How does an antibody grip a helical surface that is greasy in one stretch and acidic in the next? It has to cover exposed leucines and a tryptophan while giving the neighbouring glutamates partners to replace the water they lose. That is the problem posed by the exodeoxyribonuclease 7 small subunit from Actinomycetes. Every structure here, and every gain, loss or tie, is computed rather than measured.

Target: MSTPEPTAEPTQTYEQAREELADVVRRLEAGGLTLEESLALWERGEQLAELCQHWLDRARERLAAAAPTDD

Starting antibody Fv: VH: QVQLKQSDAELVKPGASVKISCKASGYDISIFAVHWVKQKPEQGLDWIGYIVLALGIDKYNEKFKDKVTLTADKSSSTASMHLNSLTSEDSAVYFCKRGKGAFDYWGQGTTLTVSS VL: DILMTQSHKFMSTSVGDRVSITCKASQDINIFLAWYQQKPGRSPKVLIYSASSRNTGVPDRFTGSGSGTDFTLTISNVQSEDLTDYFCQQHNSYPLTFGVGTKLELK

Folding the sequences together gives this model.
Amino acid sequence: MSTPEPTAEPTQTYEQAREELADVVRRLEAGGLTLEESLALWERGEQLAELCQHWLDRARERLAAAAPTDD
Amino acid sequence: QVQLKQSDAELVKPGASVKISCKASGYDISIFAVHWVKQKPEQGLDWIGYIVLALGIDKYNEKFKDKVTLTADKSSSTASMHLNSLTSEDSAVYFCKRGKGAFDYWGQGTTLTVSS
Amino acid sequence: DILMTQSHKFMSTSVGDRVSITCKASQDINIFLAWYQQKPGRSPKVLIYSASSRNTGVPDRFTGSGSGTDFTLTISNVQSEDLTDYFCQQHNSYPLTFGVGTKLELK
Repeated sequence: MSTPEPTAEPTQTYEQAREELADVVRRLEAGGLTLEESLALWERGEQLAELCQHWLDRARERLAAAAPTDD
Repeated sequence: QVQLKQSDAELVKPGASVKISCKASGYDISIFAVHWVKQKPEQGLDWIGYIVLALGIDKYNEKFKDKVTLTADKSSSTASMHLNSLTSEDSAVYFCKRGKGAFDYWGQGTTLTVSS
Repeated sequence: DILMTQSHKFMSTSVGDRVSITCKASQDINIFLAWYQQKPGRSPKVLIYSASSRNTGVPDRFTGSGSGTDFTLTISNVQSEDLTDYFCQQHNSYPLTFGVGTKLELK
């Protein structure tokens, strides 16, 4: 069964999104796809790339929040 | 620096066709989707479609499929939108843009005026 | 098509205030929502992507929140340059769709 109800946060981790994105890119590069398949993979890849960037930005924010303060 | 430079404003007569161009610099135009967006004065935006040159794919909003043809050329680093059978309803500012979300870059817009 | 509704076309505020602009999607779009700022005669500028991720160079007074169908852009400590147009855009599903925008005006 799929994940039941989505929450306020994304359901994929950075690692899961990165791995799926790598697979999408590999499949697009291999060729041999119908137009419909290429469109679906491209659109999925765009979502995954954004999700990866979201997680990287969250990590950057956490590192900035952990920086020493000027006390 | 990623930049998208669009062609100059156009004033055209009803029934004519026009090409609006979008020249990319700072990246390889063929490997990112180029999207096109229409904005009428004091109104919302309409997504027109996208083209991904390297994959040979394009997608159109059904609203524009009979009005618009998208093309791109790697050697000139230019994406183009061709609008046919112009009417006053086509008068708008047209934008090209690269990507979505964090990868979002917009051209400066091209104003199209179709005189009745 | 997913309808994006911004309930207020105009909102009045003062410099230094806190204002919240809302956007509602007609169906679940997860976090795939962007907020744009557009000044007169200019192209849109993305402020927030993935509902809450602030784009590079965007001041931290701009905060995005929400997921699913209900989204909010909050501007704390409003500055005079913030008195312009804001609209949301979903990219969960094609066709991509935009809210009609909210103009933030001086009270």

Numbering runs sequentially along each chain. At the start, heavy-chain Ala33, Tyr50, Val52, Leu55 and Ile57 gather around target Trp42, while both chains supply polar partners for target Glu43, Glu46 and Glu50. Each mutant is made from, and judged against, the best design so far, the incumbent.

## Mutant 1

Q: Does heavy-chain Ile57→Thr help or hurt predicted binding?

A: It hurts badly. In CDR-H2, isoleucine lies against target Leu35, Ser38, Leu39 and Trp42. Threonine is smaller and more polar, which probably suits this oily patch poorly, though the mutant yields no reliable pose to inspect.

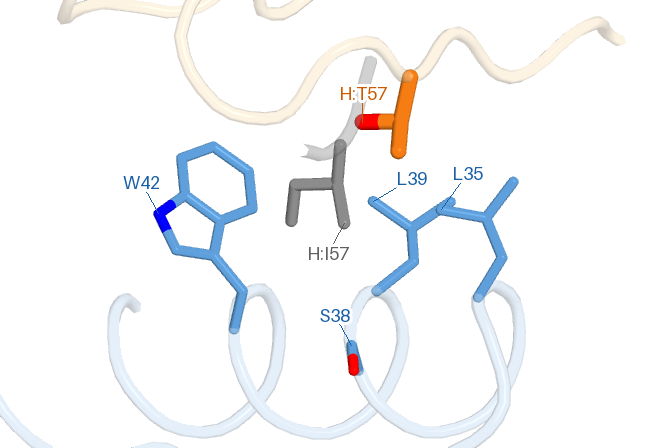
Heavy-chain Ile57→Thr, with the old side chain gray, the new one orange, and target Leu35, Ser38, Leu39 and Trp42 blue. Throughout, dashed lines are the polar contacts of just the one model drawn; the text follows the consensus of the predictions, so the two can differ.

## Mutant 2

Q: Is a mutant combining heavy-chain His35→Tyr and Lys59→Glu with light-chain Tyr49→Trp worth synthesizing?

A: No, it is predicted to bind far worse. Heavy-chain His35 grazes target Glu46, and heavy-chain Lys59 forms a salt bridge with target Glu43. Light-chain Tyr49, in the framework, touches target Glu50 and Gln53 and hydrogen-bonds to Asp57. Reversing the lysine's charge plausibly causes repulsion, but the mutant cannot be placed confidently, and no single mutation can be blamed.

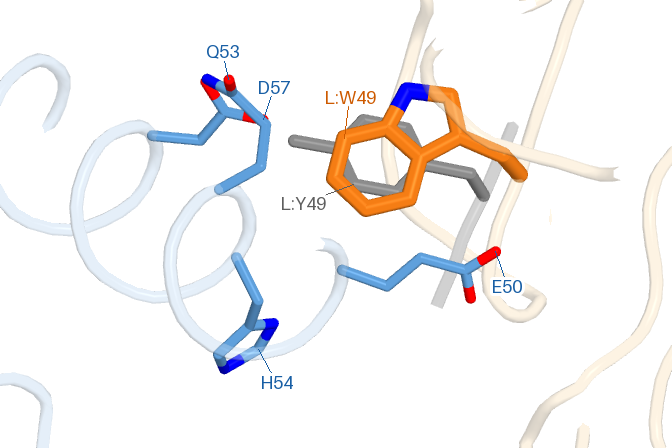
Light-chain Tyr49→Trp beside target Glu50, Gln53, His54 and Asp57.

## Mutant 3

Q: Should we expect heavy-chain Leu55→Pro to bind worse than the incumbent?

A: Yes, far worse by prediction. This CDR-H2 leucine covers target Leu28 and Trp42. Proline has less reach and constrains the backbone, so it may distort the loop; no dependable complex emerges to check this.

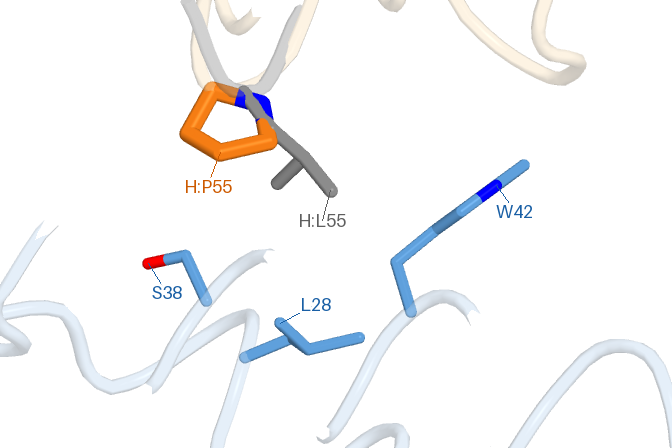
Heavy-chain Leu55→Pro laid onto the earlier pose, with target Leu28, Ser38 and Trp42.

## Mutant 4

Q: Is light-chain Ser52→Arg a help or a hindrance?

A: A help to predicted binding, and it becomes the incumbent. The CDR-L2 serine only brushes target His54, whereas arginine lies along target Arg58 and forms a salt bridge with Glu61. That pairing apparently outweighs having like charges close together. Nearby, light-chain Ser53 switches its hydrogen bond from target His54 to Asp57.

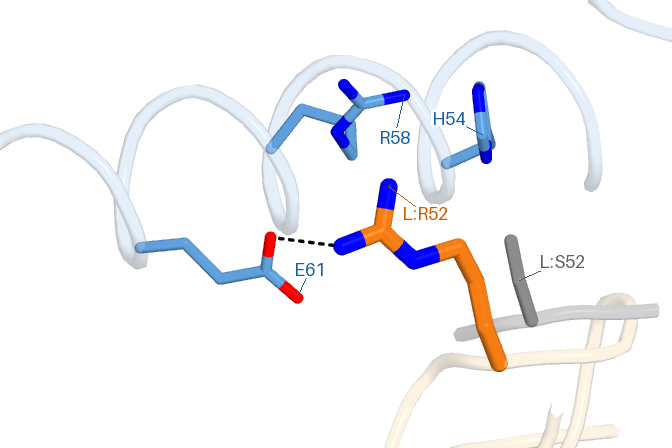
Light-chain Ser52→Arg with target His54, Arg58 and Glu61.

## Mutant 5

Q: Is heavy-chain Ile57→Leu worth making?

A: Probably not; computed binding looks unchanged, so the incumbent stays. Leucine gives up target Leu35 but still covers Ser38, Leu39 and Trp42. An equally large hydrocarbon seems to serve, despite its different branching.

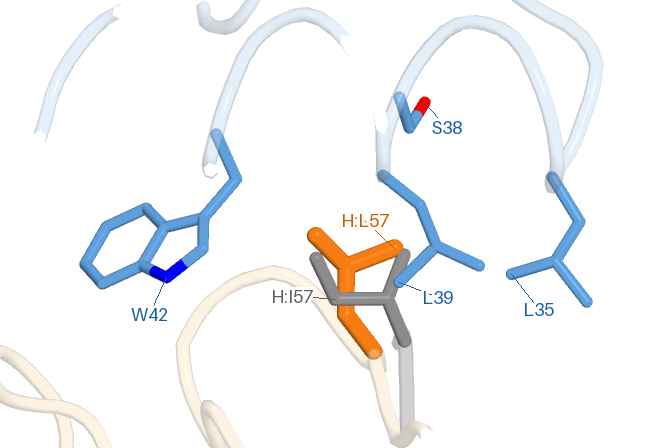
Heavy-chain Ile57→Leu with target Leu35, Ser38, Leu39 and Trp42.

## Mutant 6

Q: Would heavy-chain Val52→Phe fall behind the incumbent?

A: Yes, its predicted binding is far worse. Either side chain rests on target Trp42 from CDR-H2. Heavy-chain Ile57 loses target Ser38, while heavy-chain Ala102 gains target Glu50. The larger ring may crowd its neighbours, but these small shifts do not explain so large a loss.

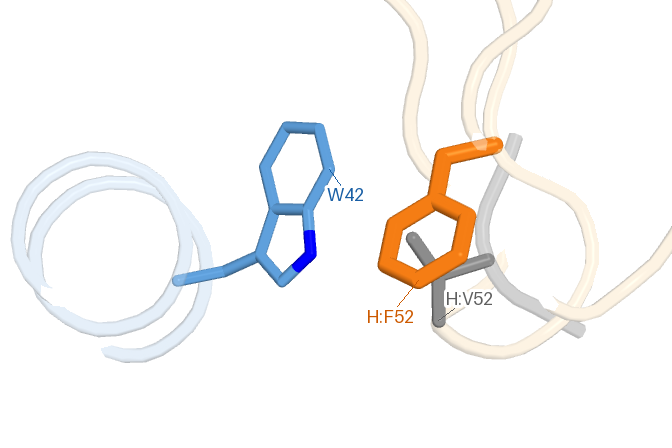
Heavy-chain Val52→Phe against target Trp42.

## Mutant 7

Q: With light-chain Arg52 now present, does heavy-chain Ile57→Thr help or hurt?

A: It hurts predicted binding. Threonine keeps target Leu35 but loses Ser38, Leu39 and Trp42. Heavy-chain Ala33 and Tyr50 also part from that tryptophan, suggesting that a larger hydrophobic residue here helps seat the whole cluster.

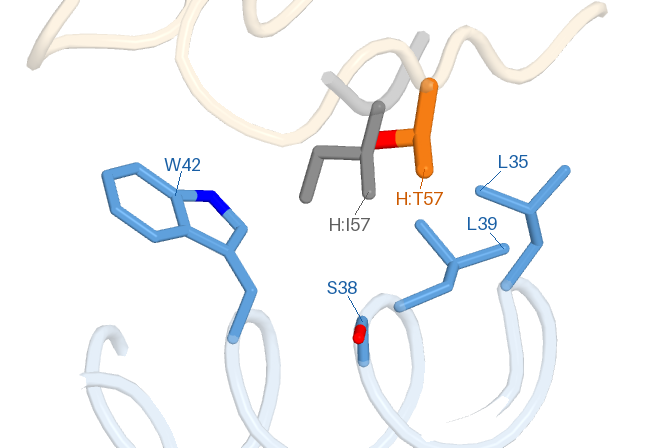
Heavy-chain Ile57→Thr near target Leu35, Ser38, Leu39 and Trp42.

## Mutant 8

Q: Does heavy-chain Lys100→Arg merit synthesis?

A: Likely yes: it is predicted to bind better and becomes the incumbent. The CDR-H3 lysine, paired with target Glu46 at the start, only skims Glu46 and Glu50 in the outgoing incumbent. Arginine lies against that same Glu46 and forms salt bridges with both. Its broad guanidinium group may span the carboxylates more readily.

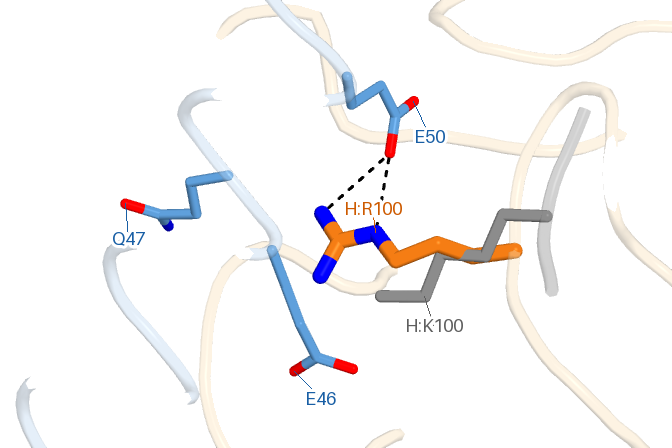
Heavy-chain Lys100→Arg with target Glu46, Gln47 and Glu50.

## Mutant 9

Q: On this new background, should heavy-chain Ile57→Leu weaken predicted binding?

A: No, it comes out about the same and is not kept. Again target Leu35 drops away while Ser38, Leu39 and Trp42 stay covered, so the lost contact looks dispensable.

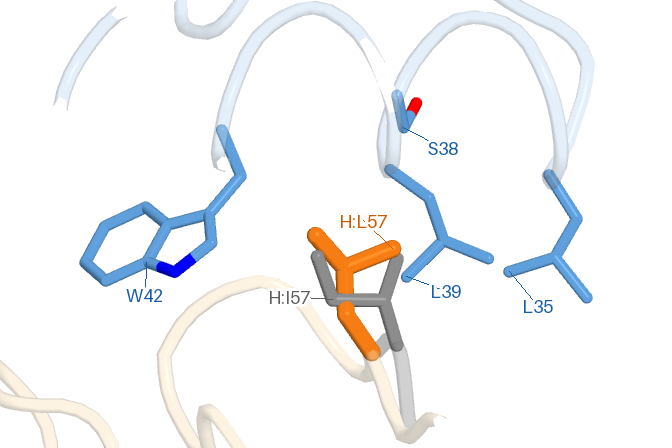
Heavy-chain Ile57→Leu beside target Leu35, Ser38, Leu39 and Trp42.

## Mutant 10

Q: Does light-chain Ile31→Glu help or hurt?

A: It greatly hurts predicted binding. The CDR-L1 isoleucine sits against target Pro10 and His54. Glutamate replaces that nonpolar surface with a negative charge facing an already acidic target. This is a plausible cause, although the mutant has no trustworthy pose.

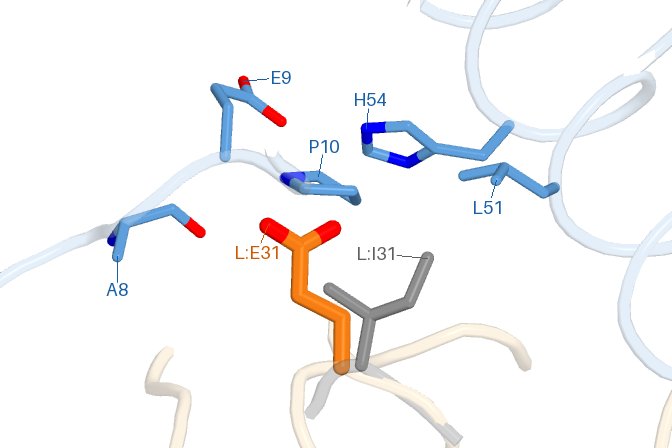
Light-chain Ile31→Glu laid onto the earlier pose, with target Ala8, Glu9, Pro10, Leu51 and His54.

## Mutant 11

Q: Is light-chain Tyr94→Arg worth synthesizing?

A: No, it is expected to bind worse. The CDR-L3 tyrosine leans on target Glu43 and hydrogen-bonds to Glu46. Arginine loses that bond and pairs with target Glu43, while heavy-chain Lys59 loses its own bridge to the same glutamate. The new salt bridge seems merely to displace an old one.

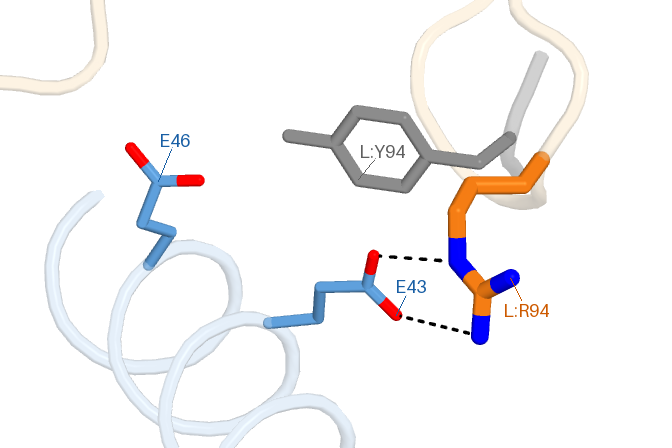
Light-chain Tyr94→Arg with target Glu43 and Glu46.

## Mutant 12

Q: Should heavy-chain Arg100→Phe with light-chain Phe32→Lys and Asn92→Asp fare worse than the incumbent?

A: Yes, predicted binding is far worse. In the incumbent, the arginine bridges target Glu46 and Glu50, the phenylalanine covers Gln47 and Glu50, and the asparagine makes a backbone hydrogen bond to Gln47. The mutant finds no convincing placement. Lost salt bridges, lost packing and an added acid could each contribute.

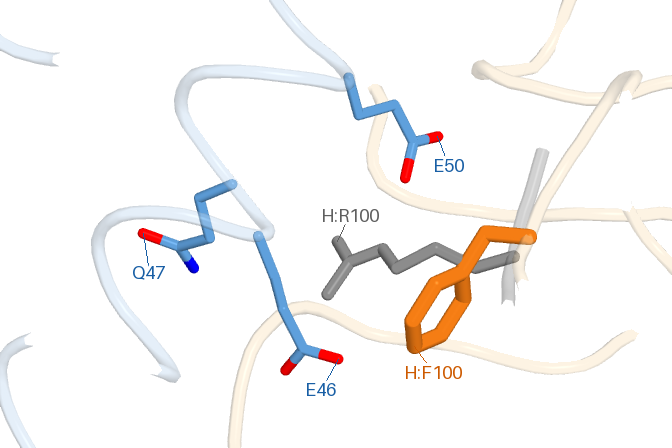
Heavy-chain Arg100→Phe laid onto the earlier pose, with target Glu46, Gln47 and Glu50.

## Mutant 13

Q: Do heavy-chain Arg100→Lys and Phe103→His, together with light-chain Ser53→Ile, help or hurt?

A: They hurt predicted binding severely. Here lysine keeps the bridges to target Glu46 and Glu50, so arginine is not unique in reaching both. Histidine just grazes target Gln53, where phenylalanine has no steady contact. Isoleucine touches target Asp57 but lacks serine's hydrogen bond to it. Elsewhere, heavy-chain Leu55 loses target Leu28, light-chain Phe32 loses target Gln47, and light-chain Ser67 loses its bond to the backbone of target Ala8. The damage looks diffuse and cannot be assigned to one mutation.

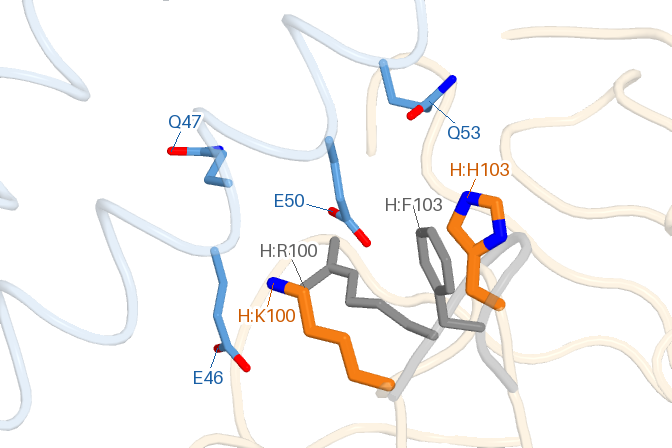
Heavy-chain Arg100→Lys and Phe103→His, the old binder laid onto the new pose, with target Glu46, Gln47, Glu50 and Gln53.

## Mutant 14

Q: Is heavy-chain Ile57→Asp with light-chain Phe32→Arg and Tyr94→Leu worth making?

A: No, it is predicted to bind far worse. Aspartate brings charge to the position covering target Leu39 and Trp42, arginine replaces the ring on target Gln47 and Glu50, and leucine cannot make tyrosine's hydrogen bond to target Glu46. All are suspects, and there is no credible pose to consult.

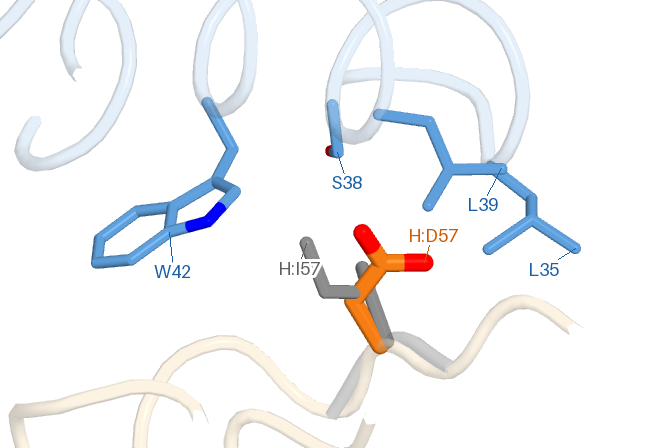
Heavy-chain Ile57→Asp laid onto the earlier pose, with target Leu35, Ser38, Leu39 and Trp42.

## Mutant 15

Q: Should heavy-chain Ile57→Leu with light-chain Phe32→Trp and Ser50→Thr fare worse than the incumbent?

A: No, it is predicted to bind better, and all three mutations carry forward. Leucine again releases only target Leu35. Tryptophan keeps target Gln47 and Glu50 and extends to Leu51. Threonine trades serine's hydrogen bonds with target Glu50 for one with His54, while heavy-chain Ala102 gains a backbone bond to that glutamate. Since leucine alone is neutral, the light-chain pair probably matters, but their contributions cannot be separated.

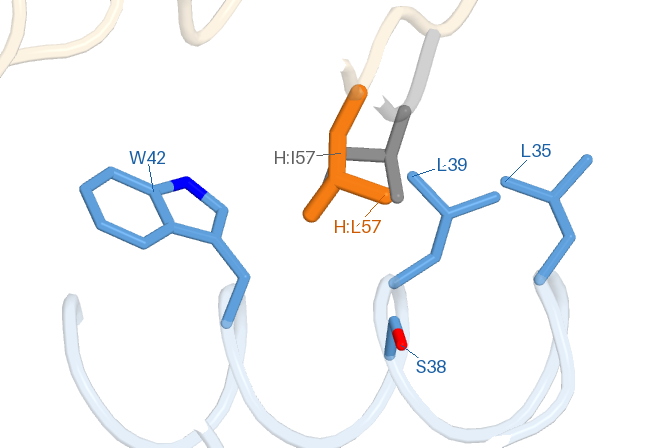
Heavy-chain Ile57→Leu facing target Leu35, Ser38, Leu39 and Trp42.

## Mutant 16

Q: Does heavy-chain Ala102→Lys help or hurt?

A: It hurts predicted binding, so alanine stays. That CDR-H3 alanine nestles against target Glu50 and bonds to it through the backbone. Lysine shifts these contacts to target Gln53 and forms a salt bridge with Asp57, but approaches the like charge of Arg60. Heavy-chain Phe103 also loses target Ala49 and Glu50. The bridge apparently cannot repay those costs.

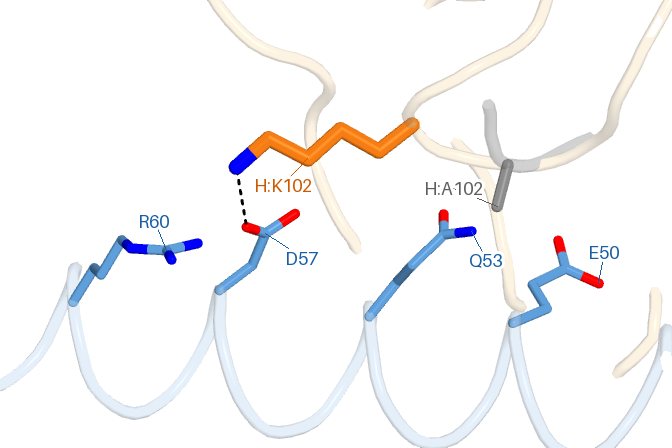
Heavy-chain Ala102→Lys with target Glu50, Gln53, Asp57 and Arg60.

## What this target wants

The best design is mutant 15, carrying heavy-chain Ile57→Leu and Lys100→Arg with light-chain Phe32→Trp, Ser50→Thr and Ser52→Arg. It is predicted to bind far better than the start, with moderate confidence in the modelled interface.

Final design: VH: QVQLKQSDAELVKPGASVKISCKASGYDISIFAVHWVKQKPEQGLDWIGYIVLALGLDKYNEKFKDKVTLTADKSSSTASMHLNSLTSEDSAVYFCKRGRGAFDYWGQGTTLTVSS VL: DILMTQSHKFMSTSVGDRVSITCKASQDINIWLAWYQQKPGRSPKVLIYTARSRNTGVPDRFTGSGSGTDFTLTISNVQSEDLTDYFCQQHNSYPLTFGVGTKLELK

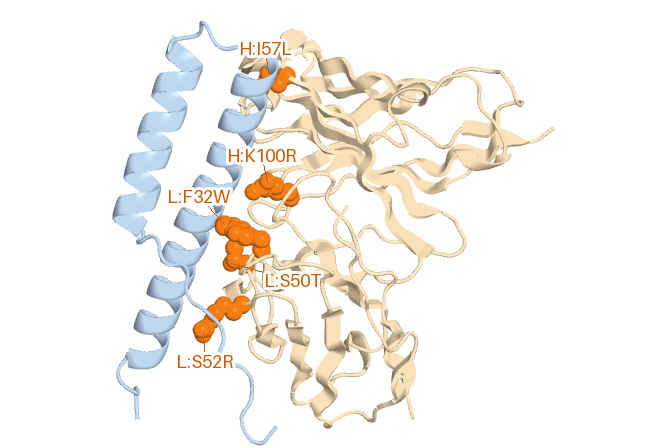
The final complex, with the target pale blue, the binder pale orange and the side chains that differ from the start as orange spheres.

Around target Leu39 and Trp42, the predictions favor a snug hydrophobic cluster: heavy-chain Val52, Leu55 and either isoleucine or leucine at 57, alongside Ala33 and Tyr50. Along the acidic stretch, they favor cations and hydrogen-bond donors: heavy-chain Lys59 for target Glu43, heavy-chain Arg100 for target Glu46 and Glu50, and support from light-chain Tyr94 and a small heavy-chain Ala102.

On the light chain, they favor nonpolar Ile31, Trp32 together with Thr50, and the long, positive Arg52. In the final model that arginine pairs with target Glu9, while light-chain Arg54 takes target Glu61, so its exact partner is uncertain.

The predictions argue against polarity at heavy-chain 57, proline at 55, an aromatic ring at 52, and an acid at light-chain 31. Even on this acidic target, they discourage extra positive charge where it displaces existing contacts.